# Antibody mutations against a Caulobacter chemoreceptor zinc-binding domain-containing protein

Target sequence: MDFLEQTQFHNRICDTLETAMADGRTVDAAAVRAERTCAAGQWLHGEGHRRMPGSHLHLHCLEAHRDFHRIAGQVADQINRGAVADARRAVRNGGALAGAKADLAAAFRKLRVAMETSAG

Starting antibody Fv: VH: QVQLVQSGAEVKKPGASVKVSCKASGYTFIYYAIHWVRQAPGQGLEWMGYISPSSGETNYHQNFKDRVTMTRDTSISTAYMELSRLRSDDTAVYYCARPNSPFFLLDPFDPWGQGTTVTVSS VL: DIVMSQSPSSLSASVGDRVTITCKSSQSLYVRESGKNYLAWYQQKPGKSPKLLIYWASTRASGVPDRFSGSGSGTDFTLTISSLQPEDFATYYCQQSRRGVTFGQGTKLEIK

Modelled complex:
């Protein structure tokens, strides 16, 4: 898995939500929420799990990824029903989505480093 | 690379149903809505609705809401549109189309499928 | 539904001509926060599916020649072909995507 590319992909989901909120556009909340079917999710539940059975870093990354999609989906729902104040609160610094985004980026970075160290 | 390929032409009698397929390739199917648009001979484009492949949720235009059913099979990256109780004025080319951005349901359409001609005649 | 009205319904022009097609919406398509108008233009040749030309009123889609340009804001929009080519014979549709999806009725461009 390309961890930098996946960090950028999940950042684009956040950018999509901010754009939708600003424009009043409808987002596919179910697609945003779909944790297992994104490329990182497929890897974390498949090859990543097989490569690192019982790994604390793998488990943490899986949890951070799941939380990100759950929270991003909630924000998408808020935007779609016009709850803009709740959505804005989640995306700004200190909000639930901002925290989930930061946690996921850190989890990807730690997992990448661990995999590079053990390979090398 | 990104393609939508539709099923072949259909000839139907009034009162029948038709089911048109739209197979997606070259992109992650569940991230993009699939819209259906029809065009009667010599007429303009008429939006029918969309389906979200990730959830199966649909949004139908009021004119079709009681006769159209949109479905998908994510295992083969294929969307379907079924129109029931066909009338002669349902004779049209039926297109599937994808928004050009992931996650936005109503973005401009690129690409379109090649179209499926449905002829309803007695 | 936001109603989209195109004019003219048809026109004839010669190769090399400058052609304009207009589209009016019953409600504004402009969103101040983004600075964008949610209007697109499509080209459709006989027997073919539509092709995206312009989105956000003035952004050319990939691979579209620069003789095609879009302009306008709010409720009034224009598609301009600066030097008409033989391959530009087609019907042109505008489309709003601010509130659901609505197409204009189309403008048929015939080349003399």
């Amino acid at each position: 898995m390309d961890f930098l590319e996946q960090t950028q992909f999940h950042n684009r989901i956040c950018d999509t939500l901010e754009t939708a909120m600003a424009d009043g556009r409808t987002v596919d909340a179910a697609a945003v929420r779909a944790e297992r079917t994104c490329a990182a999710g497929q890897w974390l539940h498949g090859e990543g799990h097989r490569r690192m059975p019982g790994s604390h870093l793998h488990l943490h990354c899986l949890e951070a990824h799941r939380d990100f999609h759950r929270i991003a989906g909630q924000v998408a729902d808020q935007i779609n029903r016009g709850a803009v104040a709740d959505a804005r609160r989640a995306v700004r610094n200190g909000g639930a989505l901002a925290g989930a985004k930061a946690d996921l980026a850190a989890a990807f970075r730690k997992l990448r480093v661990a995999m590079e160290t053990s390979a090398g | 690379q990104v393609q939508l390929v539709q099923s072949g032409a259909e000839v139907k009698k009034p009162g029948a149903s038709v089911k048109v397929s739209c197979k997606a390739s070259g992109y992650t199917f569940i991230y993009y809505a699939i819209h259906w648009v029809r065009q009667a001979p010599g007429q303009g484009l008429e939006w029918m609705g969309y389906i979200s492949p990730s959830s199966g949720e649909t949004n139908y235009h009021q004119n079709f809401k009681d006769r159209v059913t949109m479905t998908r099979d994510t295992s083969i990256s294929t969307a379907y549109m079924e129109l029931s109780r066909l009338r002669s004025d349902d004779t049209a080319v039926y297109y599937c189309a994808r928004p050009n951005s992931p996650f936005f349901l109503l973005d401009p359409f690129d690409p379109w499928g090649q179209g499926t001609t449905v002829t309803v005649s007695s | 539904d936001i109603v989209m009205s195109q004019s003219p319904s048809s026109l004839s022009a010669s190769v090399g001509d400058r052609v304009t097609i207009t589209c009016k919406s019953s409600q504004s398509l402009y969103v101040r926060e983004s600075g964008k108008n949610y209007l697109a233009w499509y080209q459709q040749k006989p027997g073919k599916s539509p092709k995206l030309l312009i989105y956000w009123a003035s952004t050319r889609a990939s691979g579209v020649p620069d003789r095609f340009s879009g302009s306008g804001s709010g409720t009034d929009f224009t598609l301009t072909i600066s030097s008409l080519q033989p391959e530009d014979f087609a019907t042109y549709y505008c489309q709003q995507s601010r509130r659901g999806v609505t197409f204009g009725q189309g403008t048929k461009l015939e080349i003399k």

The site on this Caulobacter protein combines hydrophobic helix residues, including Phe9, Ile13, Ala31 and Val32, with a polar stretch carrying Asp23, Arg25 and Asp28. Antibody residues take the prefix H: (heavy) or L: (light), target residues have none, and numbering is sequential along each chain. Every structure and binding outcome here comes from computation, not experiment. Each mutant is built on and compared with the template, the best design so far.

## Mutant 1: serine in place of H:Asp107, tyrosine in place of L:Arg98

H:Asp107 forms a salt bridge with Arg25, while L:Arg98 has no stable target contact. What happens when both charges go?

Prediction: This is a far better predicted binder, and it becomes the template. H:Ser107 makes no lasting contact and L:Tyr98 only grazes Arg25, but the L:Ser97 backbone now hydrogen-bonds to that arginine. Removing a positive charge near Arg25 may let it settle against the light chain, though neither mutation is tested alone.

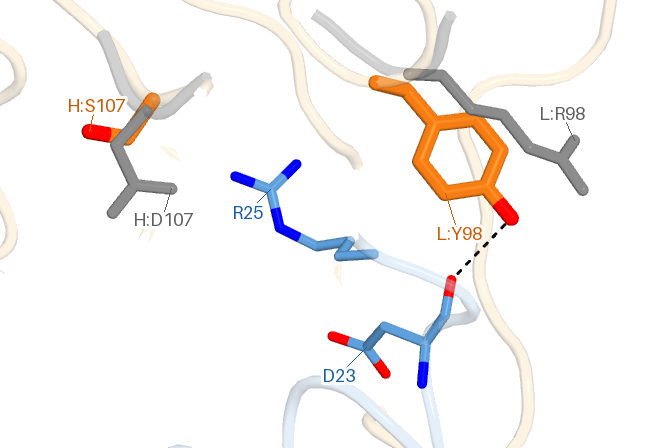
Serine at H:107 and tyrosine at L:98 near Asp23 and Arg25, with old side chains gray, new ones orange and target residues blue. Throughout, dashed lines are the polar contacts of just the one model drawn; the text goes by what most predictions agree on, which may be fewer bonds.

## Mutant 2: aspartate in place of L:Ser97

L:Ser97 holds Arg25 through its backbone. What does an acidic side chain do here?

Prediction: The mutation is expected to enhance affinity and is carried forward. L:Asp97 keeps the backbone bond and adds a salt bridge to Arg25, so charge pairing is the likely reason. Elsewhere, H:Tyr31 gains a hydrogen bond to the Cys38 backbone, and H:Phe104 leaves Val27.

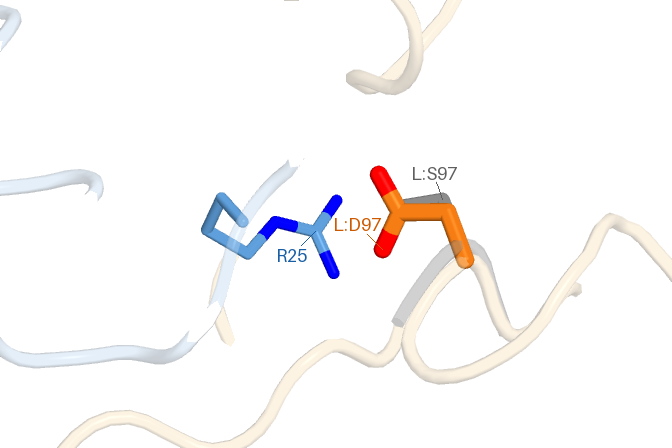
Aspartate at L:97 beside Arg25.

## Mutant 3: histidine in place of L:Val31, arginine in place of L:Ser34

L:Val31 rests against Asp23, and L:Ser34 hydrogen-bonds to it. How do larger polar residues fare?

Prediction: The mutant is predicted to bind far worse, so the template stays. The histidine hydrogen-bonds to the backbones of Ala22 and Asp23, and the arginine to that of Glu18. However, the serine's bond to Asp23 is gone, as is one from the L:Tyr98 backbone to Arg25. The added bulk may displace the light chain.

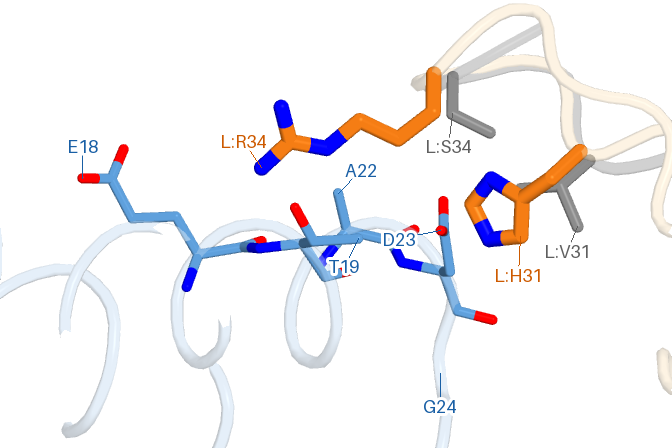
Histidine at L:31 and arginine at L:34 near Glu18, Thr19, Ala22 and Asp23.

## Mutant 4: glutamate in place of H:Ser101

H:Ser101 lies in CDR-H3 without consistently touching the target. Does a charge there matter?

Prediction: Predicted binding is about the same, and the template is kept. The glutamate also finds no partner on the target, which probably explains the indifference.

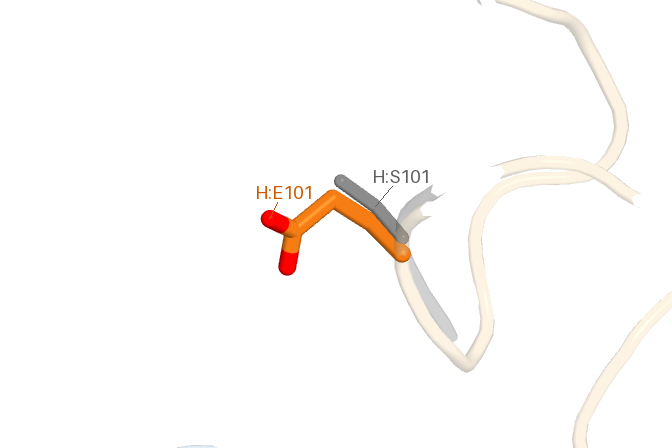
Glutamate at H:101, with no target residue near enough to draw.

## Mutant 5: threonine in place of H:Ile30, histidine in place of H:Phe104

H:Ile30 touches Thr37, while H:Phe104 lies across Thr16, Thr19, Ala20 and Arg25. What follows from making both more polar?

Prediction: The predicted effect is strongly negative, and neither mutation is kept. H:His104 retains only Thr16, and H:Thr30 just brushes Ala31 and Thr37. Losing the phenyl ring's broad nonpolar contact is a plausible cause, although the threonine may contribute.

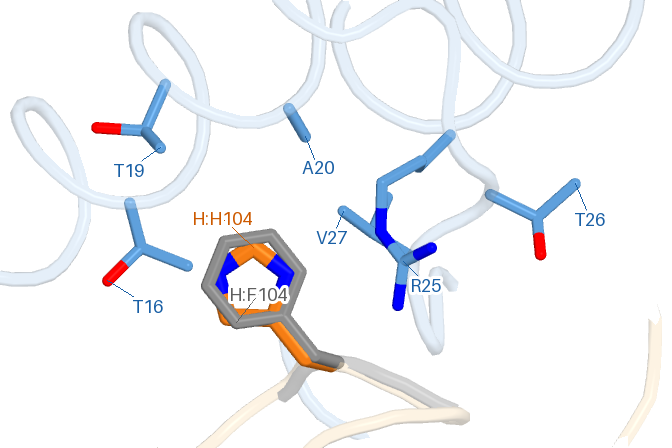
Histidine at H:104 with Thr16, Thr19, Ala20 and Arg25.

## Mutant 6: valine in place of H:Ile30, tryptophan in place of H:Phe103

H:Phe103 sits among Phe9, Ile13, Ala31 and Val32, bonding backbone to backbone with Asp28. What if its ring grows while H:Ile30, on Thr37, shrinks?

Prediction: Expected affinity hardly moves, so the template stands. The valine still meets Thr37, and the tryptophan keeps the old contacts while adding Arg12 and Thr16. The patch seems to accept a larger aromatic without rewarding it.

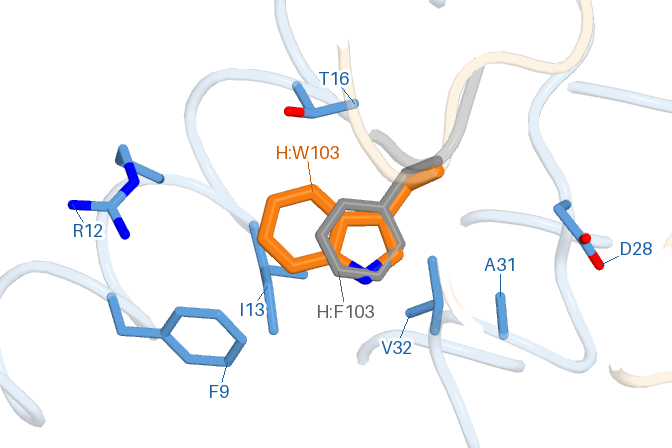
Tryptophan at H:103 among Phe9, Arg12, Ile13, Thr16, Ala31 and Val32.

## Mutant 7: histidine in place of H:Tyr31, leucine in place of H:Ser54

H:Tyr31 contacts Phe9 and Cys38. H:Ser54 touches Ala30 and Ala31, hydrogen-bonding to Asp28 and the Ala31 backbone. How does replacing both play out?

Prediction: The predicted effect is neutral, leaving the template as it is. H:His31 still lies against Phe9 and Cys38, with a hydrogen bond to Thr37 instead of Cys38, so another ring can apparently serve. H:Leu54 keeps only the Ala30 contact.

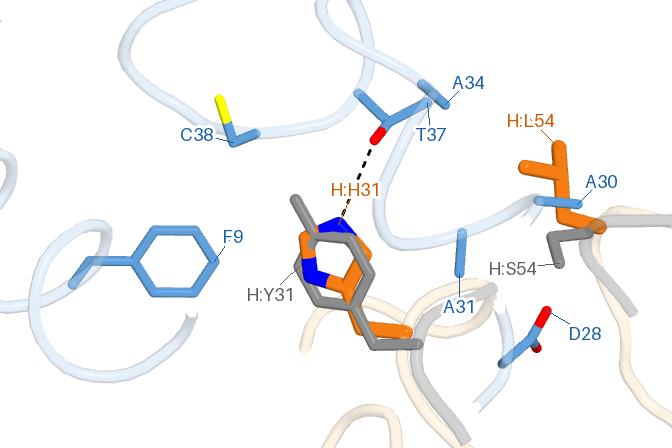
Histidine at H:31 and leucine at H:54 near Phe9, Ala30, Thr37 and Cys38.

## Mutant 8: glycine in place of H:Ser54

H:Ser54 hydrogen-bonds to Asp28 and Ala31 from CDR-H2. What happens with no side chain at all?

Prediction: This mutant is predicted to bind about as well and is not adopted. The glycine merely skims Ala30, which suggests that the serine's hydrogen bonds are worth little, perhaps because water can replace them.

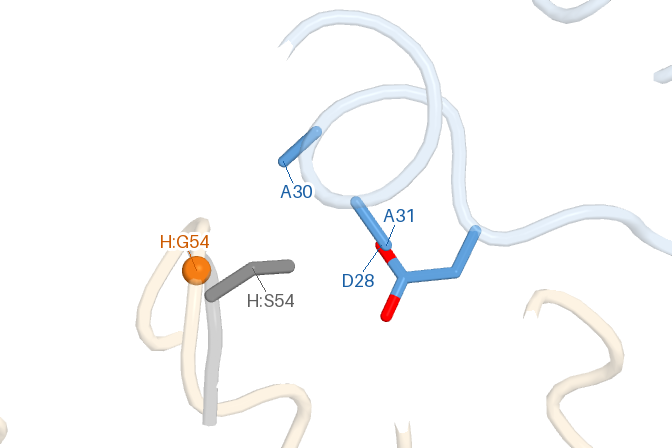
Glycine at H:54 near Asp28, Ala30 and Ala31.

## Mutant 9: threonine in place of H:Pro102, valine in place of H:Phe103

H:Pro102 lightly touches Thr16, and H:Phe103 covers the hydrophobic patch. How do small branched residues compare?

Prediction: The pair is predicted to diminish binding sharply and is dropped. H:Val103 contacts Thr16, Ala31 and Val32 but misses Phe9 and Ile13, which H:Thr102 only grazes. The H:Leu106 backbone also loses its bond to Arg25. Valine is probably too short, and removing proline may loosen the loop.

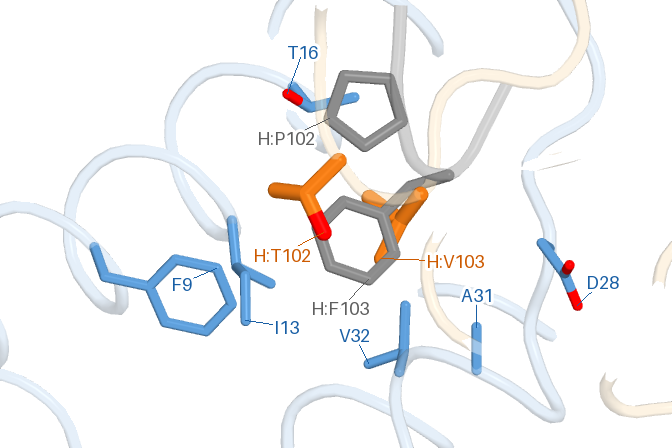
Threonine at H:102 and valine at H:103 with Phe9, Ile13, Thr16 and Val32.

## Mutant 10: lysine in place of H:Tyr31, glycine in place of H:Pro99

H:Tyr31 leans on Phe9 and Cys38 and bonds to the latter's backbone, while H:Pro99 has no regular target partner. What do more flexible residues bring?

Prediction: The result is a poorer predicted binder, and the template remains. H:Lys31 has only faint contact with Ala31, Thr37 and Cys38, and H:Gly99 stays uninvolved. A slender charged chain probably cannot replace the ring's flat surface, though glycine could also unsettle CDR-H3.

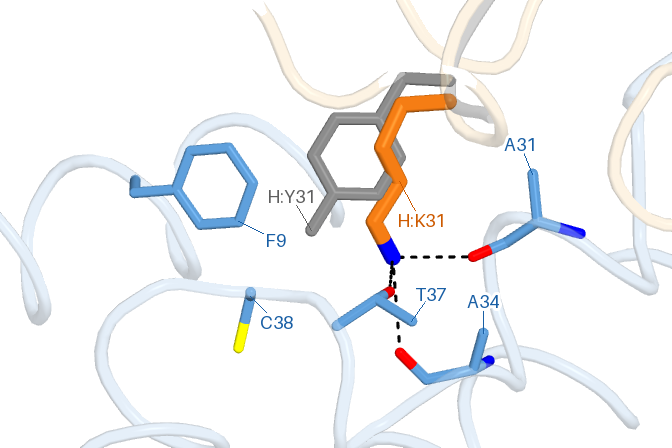
Lysine at H:31 with Phe9, Ala31, Thr37 and Cys38.

## Mutant 11: glutamate in place of L:Tyr38, threonine in place of L:Asp97

L:Tyr38 lies against Asp23 and Arg25 and hydrogen-bonds to Asp23, while L:Asp97 pairs with Arg25. What if the negative charge changes position?

Prediction: The change is expected to reduce affinity greatly and is set aside. L:Glu38 forms its own salt bridge with Arg25, but L:Thr97 scarcely reaches that residue. The light chain's hydrogen bonds to Asp23 and Arg25 disappear, including those from L:Ser34 and L:Tyr98. A salt bridge alone seems no substitute for this network, and glutamate may repel Asp23.

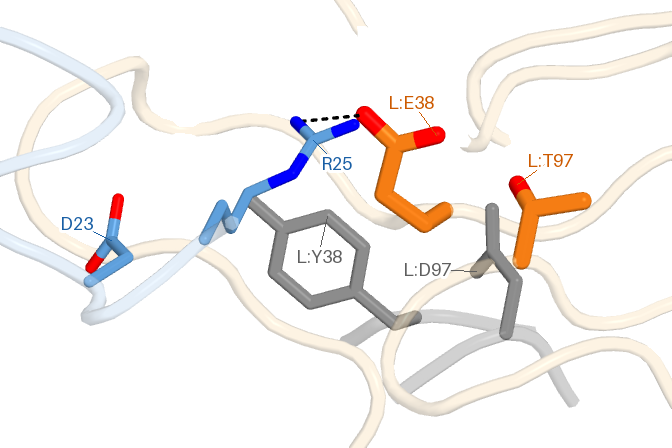
Glutamate at L:38 and threonine at L:97 near Asp23 and Arg25.

## Mutant 12: phenylalanine in place of H:Ile30, aspartate in place of H:Leu105

H:Ile30 meets Thr37, and H:Leu105 rests on Thr26 and Asp28. What is the net effect of a ring and an acid?

Prediction: Modelled binding is essentially unchanged, as is the template. H:Phe30 spreads over Ala31, Ala34 and Thr37, while H:Asp105 sits near the similarly charged Asp28. The H:Ser52 bond to Asp28 and the L:Asp97 salt bridge are lost. Extra packing may offset these costs, but the contacts do not settle it.

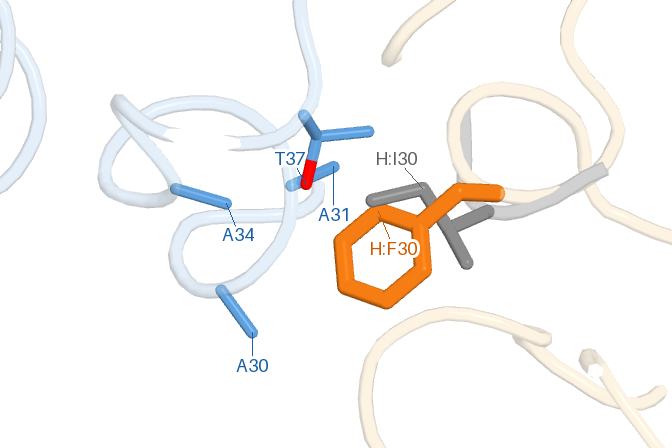
Phenylalanine at H:30 beside Ala30, Ala31, Ala34 and Thr37.

## Mutant 13: isoleucine in place of H:Phe103, arginine in place of L:Tyr98

H:Phe103 reaches Phe9, Ile13, Ala31 and Val32, and the L:Tyr98 backbone bonds to Arg25. How does an aliphatic residue do alongside the original arginine?

Prediction: The mutant is predicted to bind worse and is discarded. H:Ile103 touches Thr16, Leu17 and Val32, abandoning Phe9 and Ile13. L:Arg98 hardly contacts Arg25, and the L:Asp97 salt bridge breaks. Both lost aromatic packing and repulsion between arginines could be responsible.

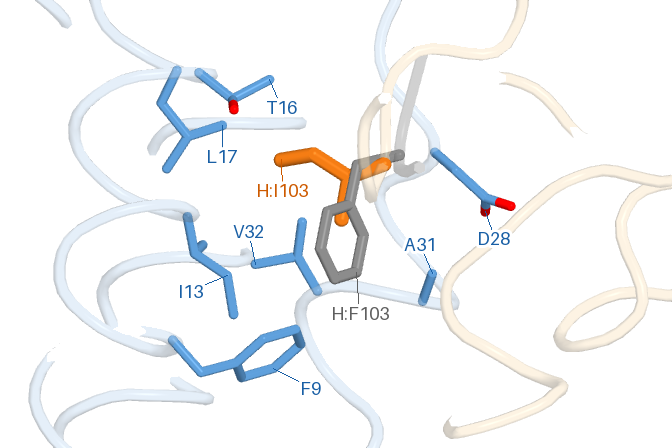
Isoleucine at H:103 with Phe9, Ile13, Thr16, Leu17 and Val32.

## Mutant 14: glutamate in place of H:Ser52, tyrosine in place of H:Phe103

H:Ser52 hydrogen-bonds to Asp28, and H:Phe103 occupies the hydrophobic patch. What comes of adding a carboxylate and a ring hydroxyl?

Prediction: This is a much poorer predicted binder, so the template holds. The modelled complex is too uncertain to assign contacts. Glutamate might repel Asp28, or the hydroxyl might be costly to bury, but both ideas are conjecture.

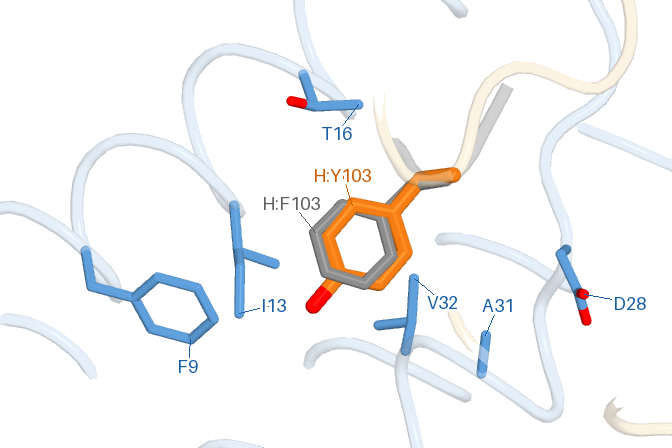
Tyrosine at H:103 with Phe9, Ile13, Asp28 and Val32.

## Mutant 15: leucine in place of H:Ile30, glutamine in place of H:Ser54

H:Ile30 contacts Thr37, and H:Ser54 bonds to Asp28 and Ala31. What do different branching and a longer polar side chain do?

Prediction: The combination is predicted to boost binding and becomes the template. H:Leu30 stays on Thr37, while H:Gln54 still touches Ala30 and Ala31 but trades the serine's hydrogen bonds for one to Thr37. H:Tyr31 also gains contact with Thr37, and H:Phe104 with Val27. A closer fit around Thr37 may explain the gain, though neither mutation can be credited alone.

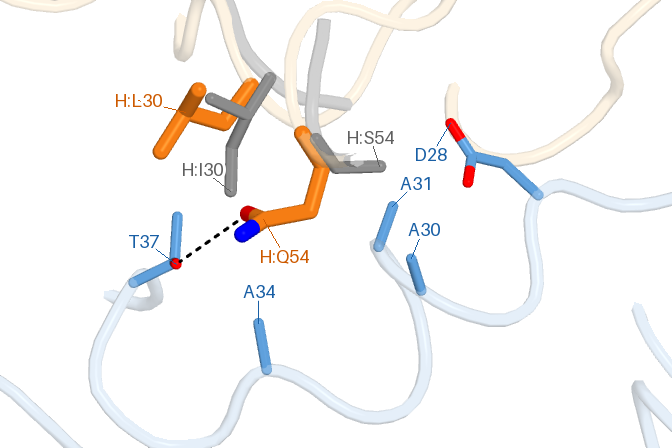
Leucine at H:30 and glutamine at H:54 near Asp28, Ala30, Ala31 and Thr37.

## The resulting design

Mutant 15 is the best of the series and a far better predicted binder than the start. It carries H:Leu30, H:Gln54, H:Ser107, L:Asp97 and L:Tyr98, and its interface is modelled with confidence.

Final sequence: VH: QVQLVQSGAEVKKPGASVKVSCKASGYTFLYYAIHWVRQAPGQGLEWMGYISPQSGETNYHQNFKDRVTMTRDTSISTAYMELSRLRSDDTAVYYCARPNSPFFLLSPFDPWGQGTTVTVSS VL: DIVMSQSPSSLSASVGDRVTITCKSSQSLYVRESGKNYLAWYQQKPGKSPKLLIYWASTRASGVPDRFSGSGSGTDFTLTISSLQPEDFATYYCQQDYRGVTFGQGTKLEIK

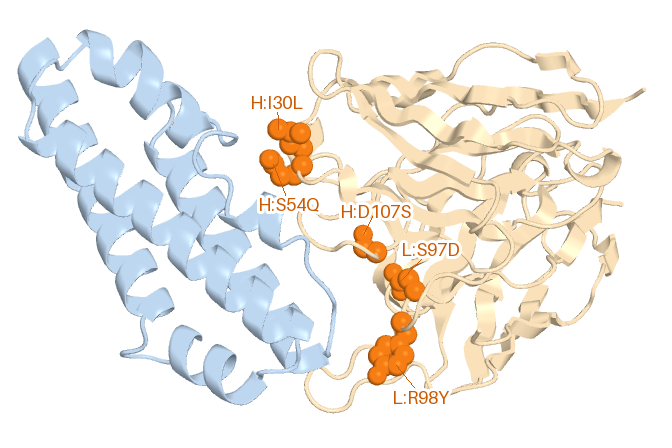
The final complex, with the target pale blue, the antibody pale orange and side chains that differ from the start as orange spheres.

## What this target wants

The predictions favor aromatic residues on the target's helices: phenylalanine or tryptophan at H:103 to reach Phe9 and Ile13, and phenylalanine at H:104 across Thr16, Thr19 and Ala20. A ring at H:31, tyrosine or histidine, covers Phe9 and Cys38.

Around Arg25, they favor L:Asp97 with the uncharged L:Tyr98 and H:Ser107, while L:Ser34 and L:Tyr38 offer hydroxyls to Asp23. H:30 and H:54 tolerate variety, with leucine and glutamine together the preferred pair, and H:101 is indifferent to glutamate.

The predicted losses all come from paired mutations, so the cautions are tentative. They argue against aliphatic residues at H:103, histidine at H:104, lysine at H:31, bulky replacements at L:31 and L:34, arginine at L:98, moving the acid from L:97 to L:38, and combining glutamate at H:52 with tyrosine at H:103.